An arginine, lying beside a pair of valines on a β-sheet, is the most distinctive residue of the site considered here. The target is a copper-binding protein from an unclassified Roseococcus, possibly a single domain of it, and the design is a 73-residue minibinder.

Target sequence: MNVTRRVLLGAPALALPGLALAQAPRGPNGGPIATEHGHTYELVISGAAAQVILTEGSRPMATQGASGRLVVQSGGRTVNVPLTPASPNRLAGSAPAPLEAGARIVFTGQLADGHRLQGRFVIP

Starting design: SGLSPEEIMEEFIIDYRIFMKLLMIAEEEFRENMAQARQQGSEELMRQYRQDYIEEVEPHVEGFIEDVEELLQ

Backbone model:
């Protein structure tokens, strides 16, 4: 469904044939990835806990002084999950309830230098 | 591709709800920042916060339009 297009918008370089549900790329930590202008964002979910891991190529992007959020649409509800720095290249936060497969997510963030970030995901 | 009219409408509603939430968050932050800048009497902060708001919202609009265009193919 629309997942095909969303993965295509957030996924690099995959020649998707219109079956994007099966084409969602995964990062080294098993989470879905999105890319934007050379930046790679991997979303790692454990229950209600979420982390976004930021890299440029294979190098970590520093998140000291950064902020962000996930906007999550699931089950007719739309929630904001604020994210704060969790380690040298992660932003982390907790949703009010476990994040379920099929949920649609938009990540937005801003690095300490003002650079803005955006990525789109569907939880597998 | 292969989506029924009902499925297309359902996907549009999901996209729209996410988009509206992003706009609501941006507007709330803008209102709060602008109130702070006015309280400080800083025209420079007011200009900065207006620009910040525009830069925050533009990708949300672009992303929503792209989602809808893909859905309607």
């Amino acid at each position: 469904m629309n997942v095909t297009r969303r993965v295509l918008l957030g996924a690099p370089a995959l020649a998707l044939p219109g079956l994007a549900l099966a084409q969602a790329p995964r990062g080294p930590n098993g989470g879905p990835i999105a890319t934007e202008h050379g930046h790679t964002y991997e979303l790692v979910i454990s229950g209600a806990a979420a982390q976004v891991i930021l890299t440029e190529g294979s190098r970590p992007m520093a998140t000291q002084g950064a902020s962000g959020r996930l906007v999550v649409q699931s089950g007719g509800r739309t929630v904001n999950v604020p994210l704060t720095p969790a380690s040298p290249n992660r932003l982390a936060g907790s949703a009010p309830a476990p994040l379920e497969a099929g949920a649609r997510i938009v990540f937005t963030g801003q690095l300490a230098d003002g650079h803005r970030l955006q990525g789109r995901f569907v939880i597998p | 591709s292969g989506l029924s009219p009902e499925e297309i409408m359902e996907e549009f509603i999901i996209d729209y709800r996410i988009f509206m939430k992003l706009l609501m968050i941006a507007e709330e932050e803008f209102r709060e920042n602008m109130a702070q800048a006015r309280q400080q009497g800083s025209e420079e902060l007011m200009r900065q916060y207006r620009q910040d708001y525009i830069e925050e919202v533009e990708p949300h609009v672009e992303g929503f339009i792209e989602d809808v265009e893909e859905l309607l193919q």

That arginine is the target's Arg104, and the valines are Val71 and Val106. Helix 1 of the binder lies across them and reaches Arg69, while helix 2 meets Thr108, Arg116 and Arg120. All structures and changes in binding are computed, and none has been confirmed by measurement. Each variant is made from, and compared with, the best design so far.

## Variant 1: I14E+E70Y

The binder's Ile14, on helix 1, rests against the target's Gln73 and Arg104, while Glu70, on helix 2, grazes the target's Arg5. I14E+E70Y probably leaves the binder holding the target about as tightly, and is not kept. Glu14 hydrogen bonds to Gln73 and the Gly76 backbone, and Tyr70 meets the target's Leu16, Pro17 and Gly18. The binder also moves and loses contacts with the target's Asn80 and Arg116, which may offset the gains.

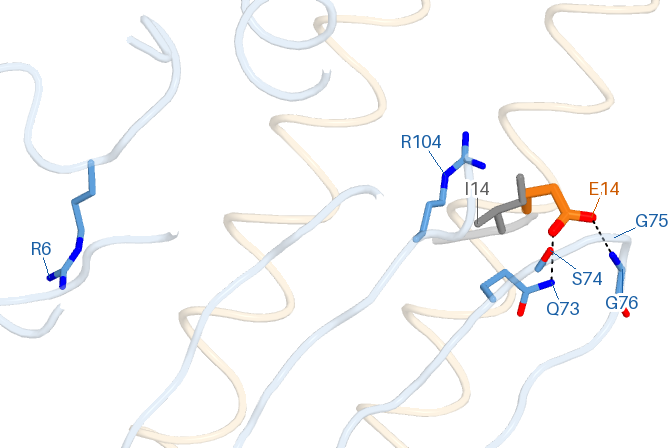
I14E near the target's Gln73, Gly76 and Arg104, with the old side chain gray, the new one orange and target residues blue. Throughout, dashed lines are the polar contacts of just the one model drawn; only those that persist from model to model count as bonds in the text.

## Variant 2: P59F

Pro59, on the binder's helix 2, only brushes the target's Gln118. The modeled complex suggests that P59F tightens binding, and it becomes the best design so far. Phe59 lies against the target's Arg116, Leu117 and Gln118. The ring likely covers surface that proline cannot reach, and removing a proline may also steady the helix.

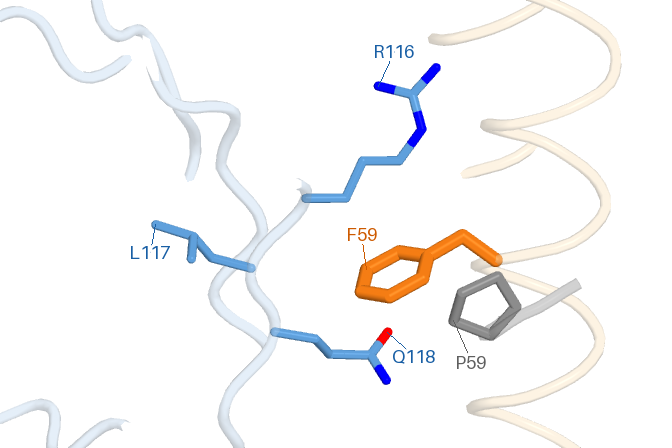
P59F with the target's Arg116, Leu117 and Gln118.

## Variant 3: K21A

The binder's Lys21, on helix 1, leans on the target's Val71 and Thr78. Under K21A, the predicted affinity does not appreciably move, and lysine stays. Ala21 hardly reaches either residue, and a salt bridge from the binder's Glu55 to the target's Arg116 lapses. Neither interaction seems to contribute much.

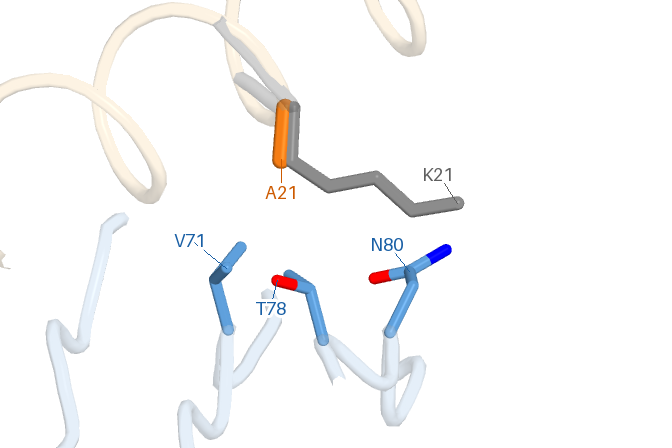
K21A with the target's Val71, Thr78 and Asn80.

## Variant 4: E29K

Glu29, on the binder's helix 1, forms a salt bridge with the target's Arg69. E29K probably leaves binding about as tight, and is not adopted. Lys29 places a positive charge near Arg69, and the Glu55 bridge again disappears. Tolerance of a reversed charge suggests a peripheral pair that water largely screens.

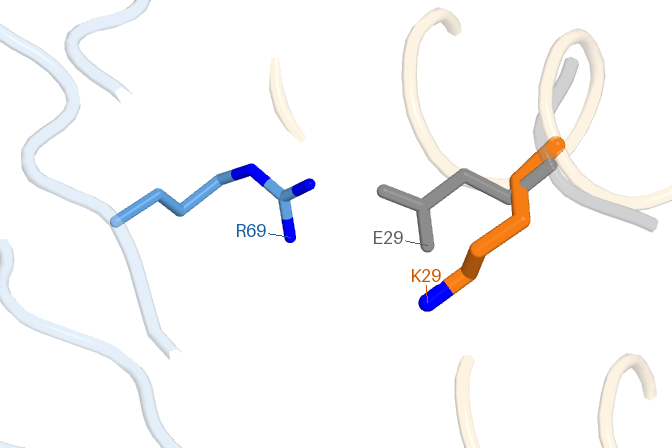
E29K with the target's Arg69.

## Variant 5: D15H+E66H

The binder's Asp15, on helix 1, has no lasting contact with the target, and Glu66, on helix 2, sits near the like-charged Glu36 of the target. The model suggests that D15H+E66H strengthens binding, and both substitutions are carried forward. Neither histidine touches the target consistently. Relief of repulsion from Glu36 is a plausible reason, although the two substitutions are not tested separately.

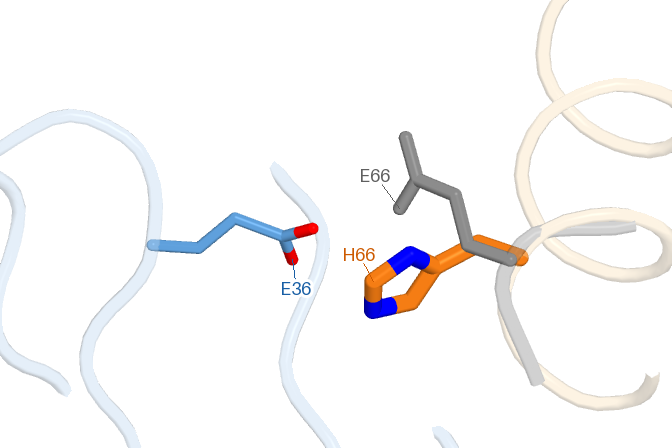
E66H with the target's Glu36.

## Variant 6: K21L

The binder's Lys21 still contacts the target's Val71 and Thr78. Under K21L, the predicted affinity moves downward, and the substitution is dropped. Leu21 keeps both contacts and adds the target's Val79 and Asn80, but the neighboring binder residue Leu22 loses the target's Thr108. Since alanine is tolerated here, the cost may come from a branched side chain disturbing the seating of the helix rather than from losing lysine.

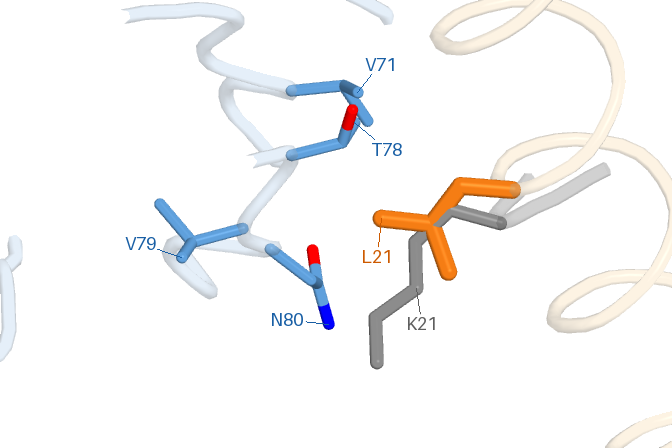
K21L with the target's Val71, Thr78, Val79 and Asn80.

## Variant 7: G63N

Gly63, on the binder's helix 2, hydrogen bonds through its backbone to the target's Arg120. G63N probably leaves the binder just as tightly bound, so glycine remains. Asn63 hydrogen bonds to the target's Gln118 instead, while contacts from the binder's Ile14, Ile18 and Asp67 thin out. The result looks like an even exchange.

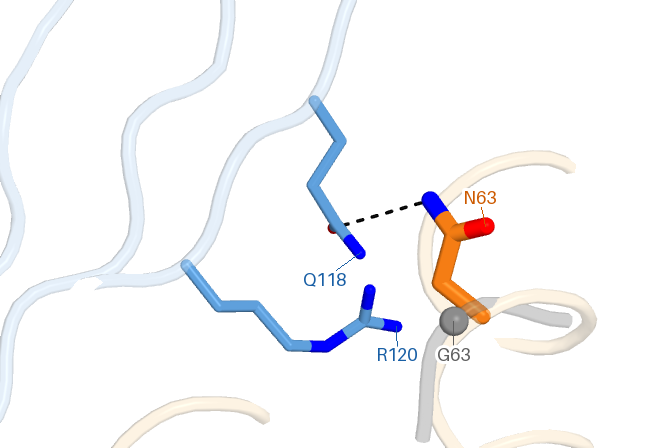
G63N with the target's Gln118 and Arg120.

## Variant 8: E11D+D67Y

The binder's Glu11, on helix 1, forms a salt bridge with the target's Arg104, and Asp67, on helix 2, forms one with Arg120. The modeled complex suggests that E11D+D67Y tightens binding, making this the best design so far. Asp11 preserves its bridge, and Tyr67 lies against Arg120 without one. The binder's His15 now touches both arginines and hydrogen bonds to Arg120, although its Glu55 and Glu56 lose bridges to the target's Arg116 and Arg69. A closer fit around Arg104 and Arg120 may explain the gain, which cannot be assigned to either substitution alone.

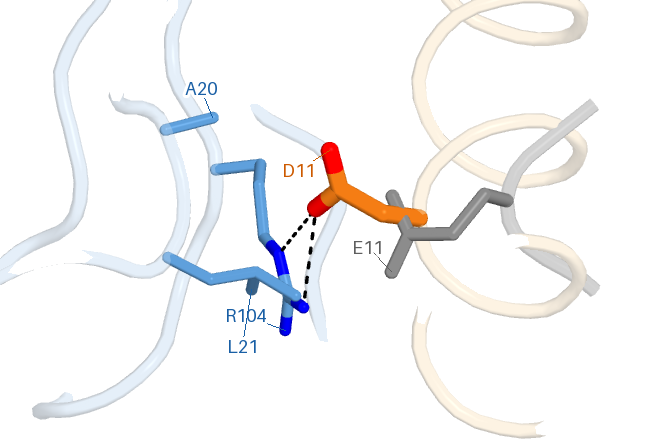
E11D with the target's Arg104, Ala20 and Leu21.

## Variant 9: D52Y+E70R

On the binder's helix 2, Asp52 makes a backbone hydrogen bond to the target's Arg116, and Glu70 has no persistent partner. Under D52Y+E70R, the computed affinity falls, and neither substitution is kept. Tyr52 hydrogen bonds to the target's Gln110 instead, Arg70 skims the target's Glu36, and the Glu55 bridge returns. Losing the hydrogen bond to Arg116, or making the binder more positive opposite an arginine-rich surface, could be responsible.

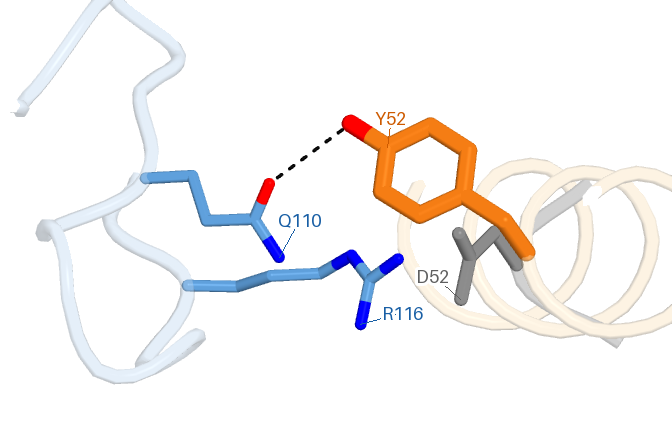
D52Y with the target's Gln110 and Arg116.

## Variant 10: H15F+I18V

The binder's His15 spans the target's Arg104 and Arg120, and Ile18, also on helix 1, sits among Val71, Gln73, Arg104 and Val106. H15F+I18V probably leaves the binder holding less tightly, and is set aside. Phe15 touches both arginines and Val106 but cannot form histidine's hydrogen bond, and the shorter Val18 retains only the valines. Either loss could outweigh a new salt bridge from the binder's Glu70 to Arg120.

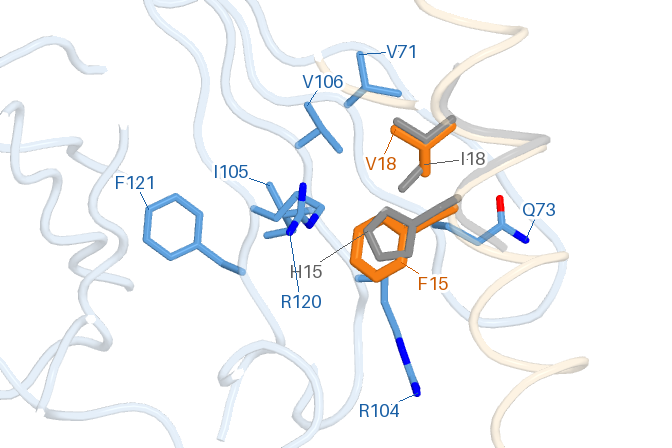
H15F+I18V with the target's Val71, Gln73, Arg104, Val106 and Arg120.

## Variant 11: H15L+E29Y

The binder's His15 hydrogen bonds to the target's Arg120 and touches Arg104, while Glu29 pairs with the target's Arg69. The model suggests that H15L+E29Y loosens binding, so the pair is discarded. Leu15 touches only Arg120, and Tyr29 hydrogen bonds to Arg69. The binder repositions, gaining contacts through Tyr67 but losing the bond from Gly63 to Arg120. Because position 29 tolerates lysine, the loss of histidine is the likelier cause, though it is not isolated.

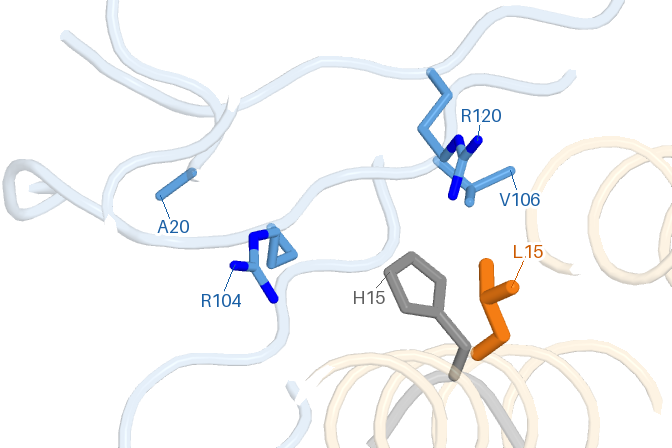
H15L with the target's Arg104, Val106 and Arg120.

## Variant 12: R17E+E70N

Arg17, on the binder's helix 1, lies against the target's Gln73, and the binder's Glu70 has no regular contact. Under R17E+E70N, the predicted affinity holds level, and the pair is not retained. Glu17 hydrogen bonds to Gln73, while Asn70 remains unengaged. A neutral glutamine can plausibly accommodate a neighbor of either charge.

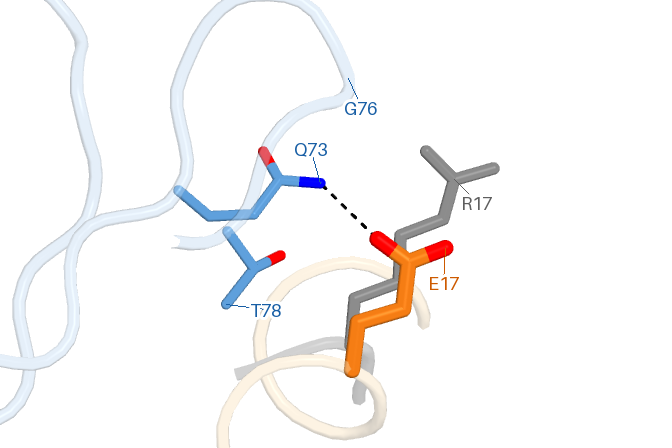
R17E with the target's Gln73, Gly76 and Thr78.

## Variant 13: H15K+E56K

The binder's His15 sits against the target's Arg104 and Arg120, and Glu56, on helix 2, lightly touches Arg69 and Arg116. H15K+E56K probably leaves the binder holding the target far less tightly, and is rejected. The prediction settles on no reliable arrangement, so new contacts cannot be described. Both lysines would face arginines, making repulsion a reasonable inference, though the share of each is unknown.

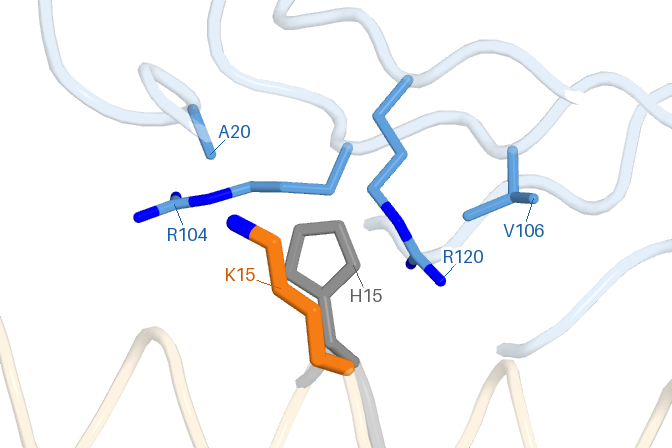
H15K, laid onto the earlier design's pose, with the target's Arg104, Val106 and Arg120.

## Variant 14: F59H

The binder's Phe59 covers the target's Arg116, Leu117 and Gln118. The modeled complex suggests that F59H does not change binding, and phenylalanine stays. His59 covers the same residues and adds hydrogen bonds with Leu117 and Gln118, and the Glu55 bridge reappears. A flat ring appears to suffice, with the added bonds perhaps only repaying the cost of shedding water.

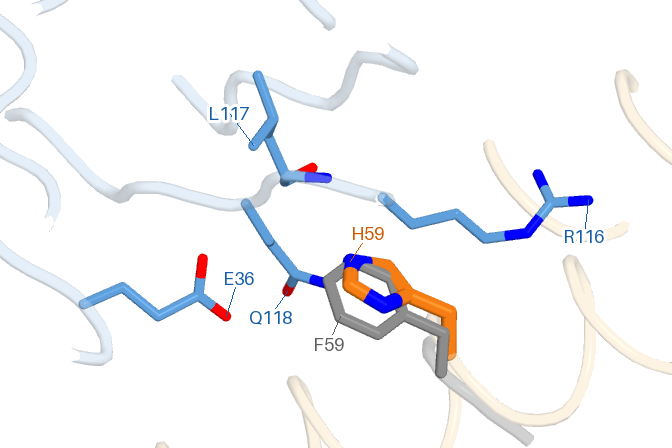
F59H with the target's Arg116, Leu117 and Gln118.

## Variant 15: E70N

The binder's Glu70, near the end of helix 2, does not consistently reach the target. Under E70N alone, the expected affinity stays where it is, and the substitution is not taken up. Asn70 likewise finds no partner. This suggests that the level result of R17E+E70N does not conceal opposing effects.

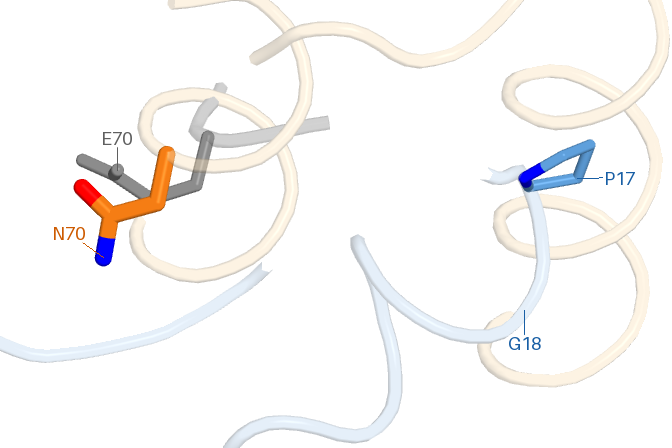
E70N with the target's Pro17 and Gly18.

## Variant 16: L22Y

Leu22, on the binder's helix 1, nestles against the target's Val71 and Thr108. L22Y probably leaves the binder much more weakly bound, and leucine is retained. Tyr22 touches more of the sheet and hydrogen bonds to the backbone of the target's Arg69, Val106 and Thr108. However, the binder's Phe59 loses the target's Leu117, and the binder's His60 loses Thr108. The larger ring may crowd the interface and displace helix 2, while burying a hydroxyl where a nonpolar group fits.

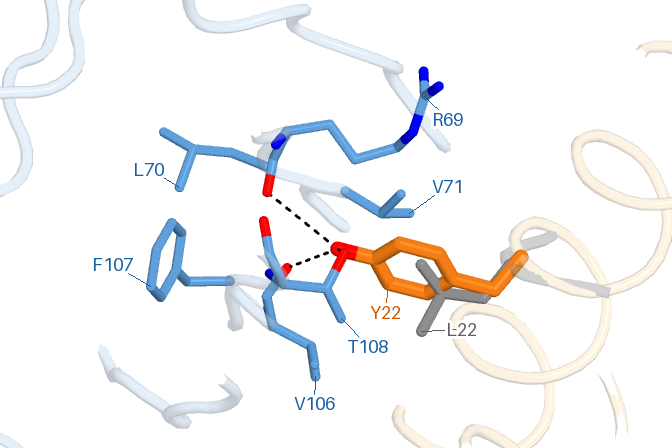
L22Y with the target's Arg69, Val71, Val106 and Thr108.

## The resulting design and its site

The best design overall is variant 8, which carries E11D+D15H+P59F+E66H+D67Y. It is predicted to bind far better than the starting design, and its interface is modeled with confidence.

Final design: SGLSPEEIMEDFIIHYRIFMKLLMIAEEEFRENMAQARQQGSEELMRQYRQDYIEEVEFHVEGFIHYVEELLQ

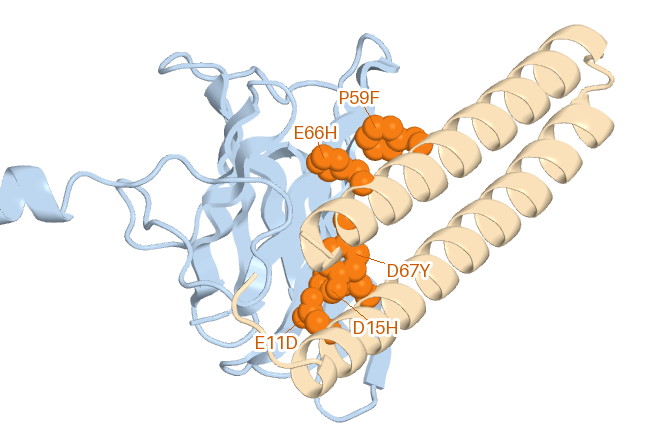
The final complex, with the target pale blue, the binder pale orange and the side chains that differ from the start as orange spheres.

The predictions favor medium-sized aliphatic side chains at binder positions 18 and 22, over the target's Val71, Val106 and Thr108, and a flat ring at position 59, over the target's Arg116 to Gln118. Around the target's Arg104 and Arg120, they favor an acid at binder position 11, histidine at 15 and tyrosine at 67. Support for these, and for isoleucine at 18, comes only from paired substitutions, as does support for keeping Asp52 and removing the acid at 66, near the target's Glu36.

Binder positions 17, 29, 63 and 70 appear more permissive, and 21 accepts lysine or alanine. The predictions disfavor leucine at 21, tyrosine at 22, every tested variant that replaces His15, and the pair of lysines at 15 and 56 facing the target's arginines. On this sheet, added contacts often bring no predicted gain when they come at the expense of existing ones.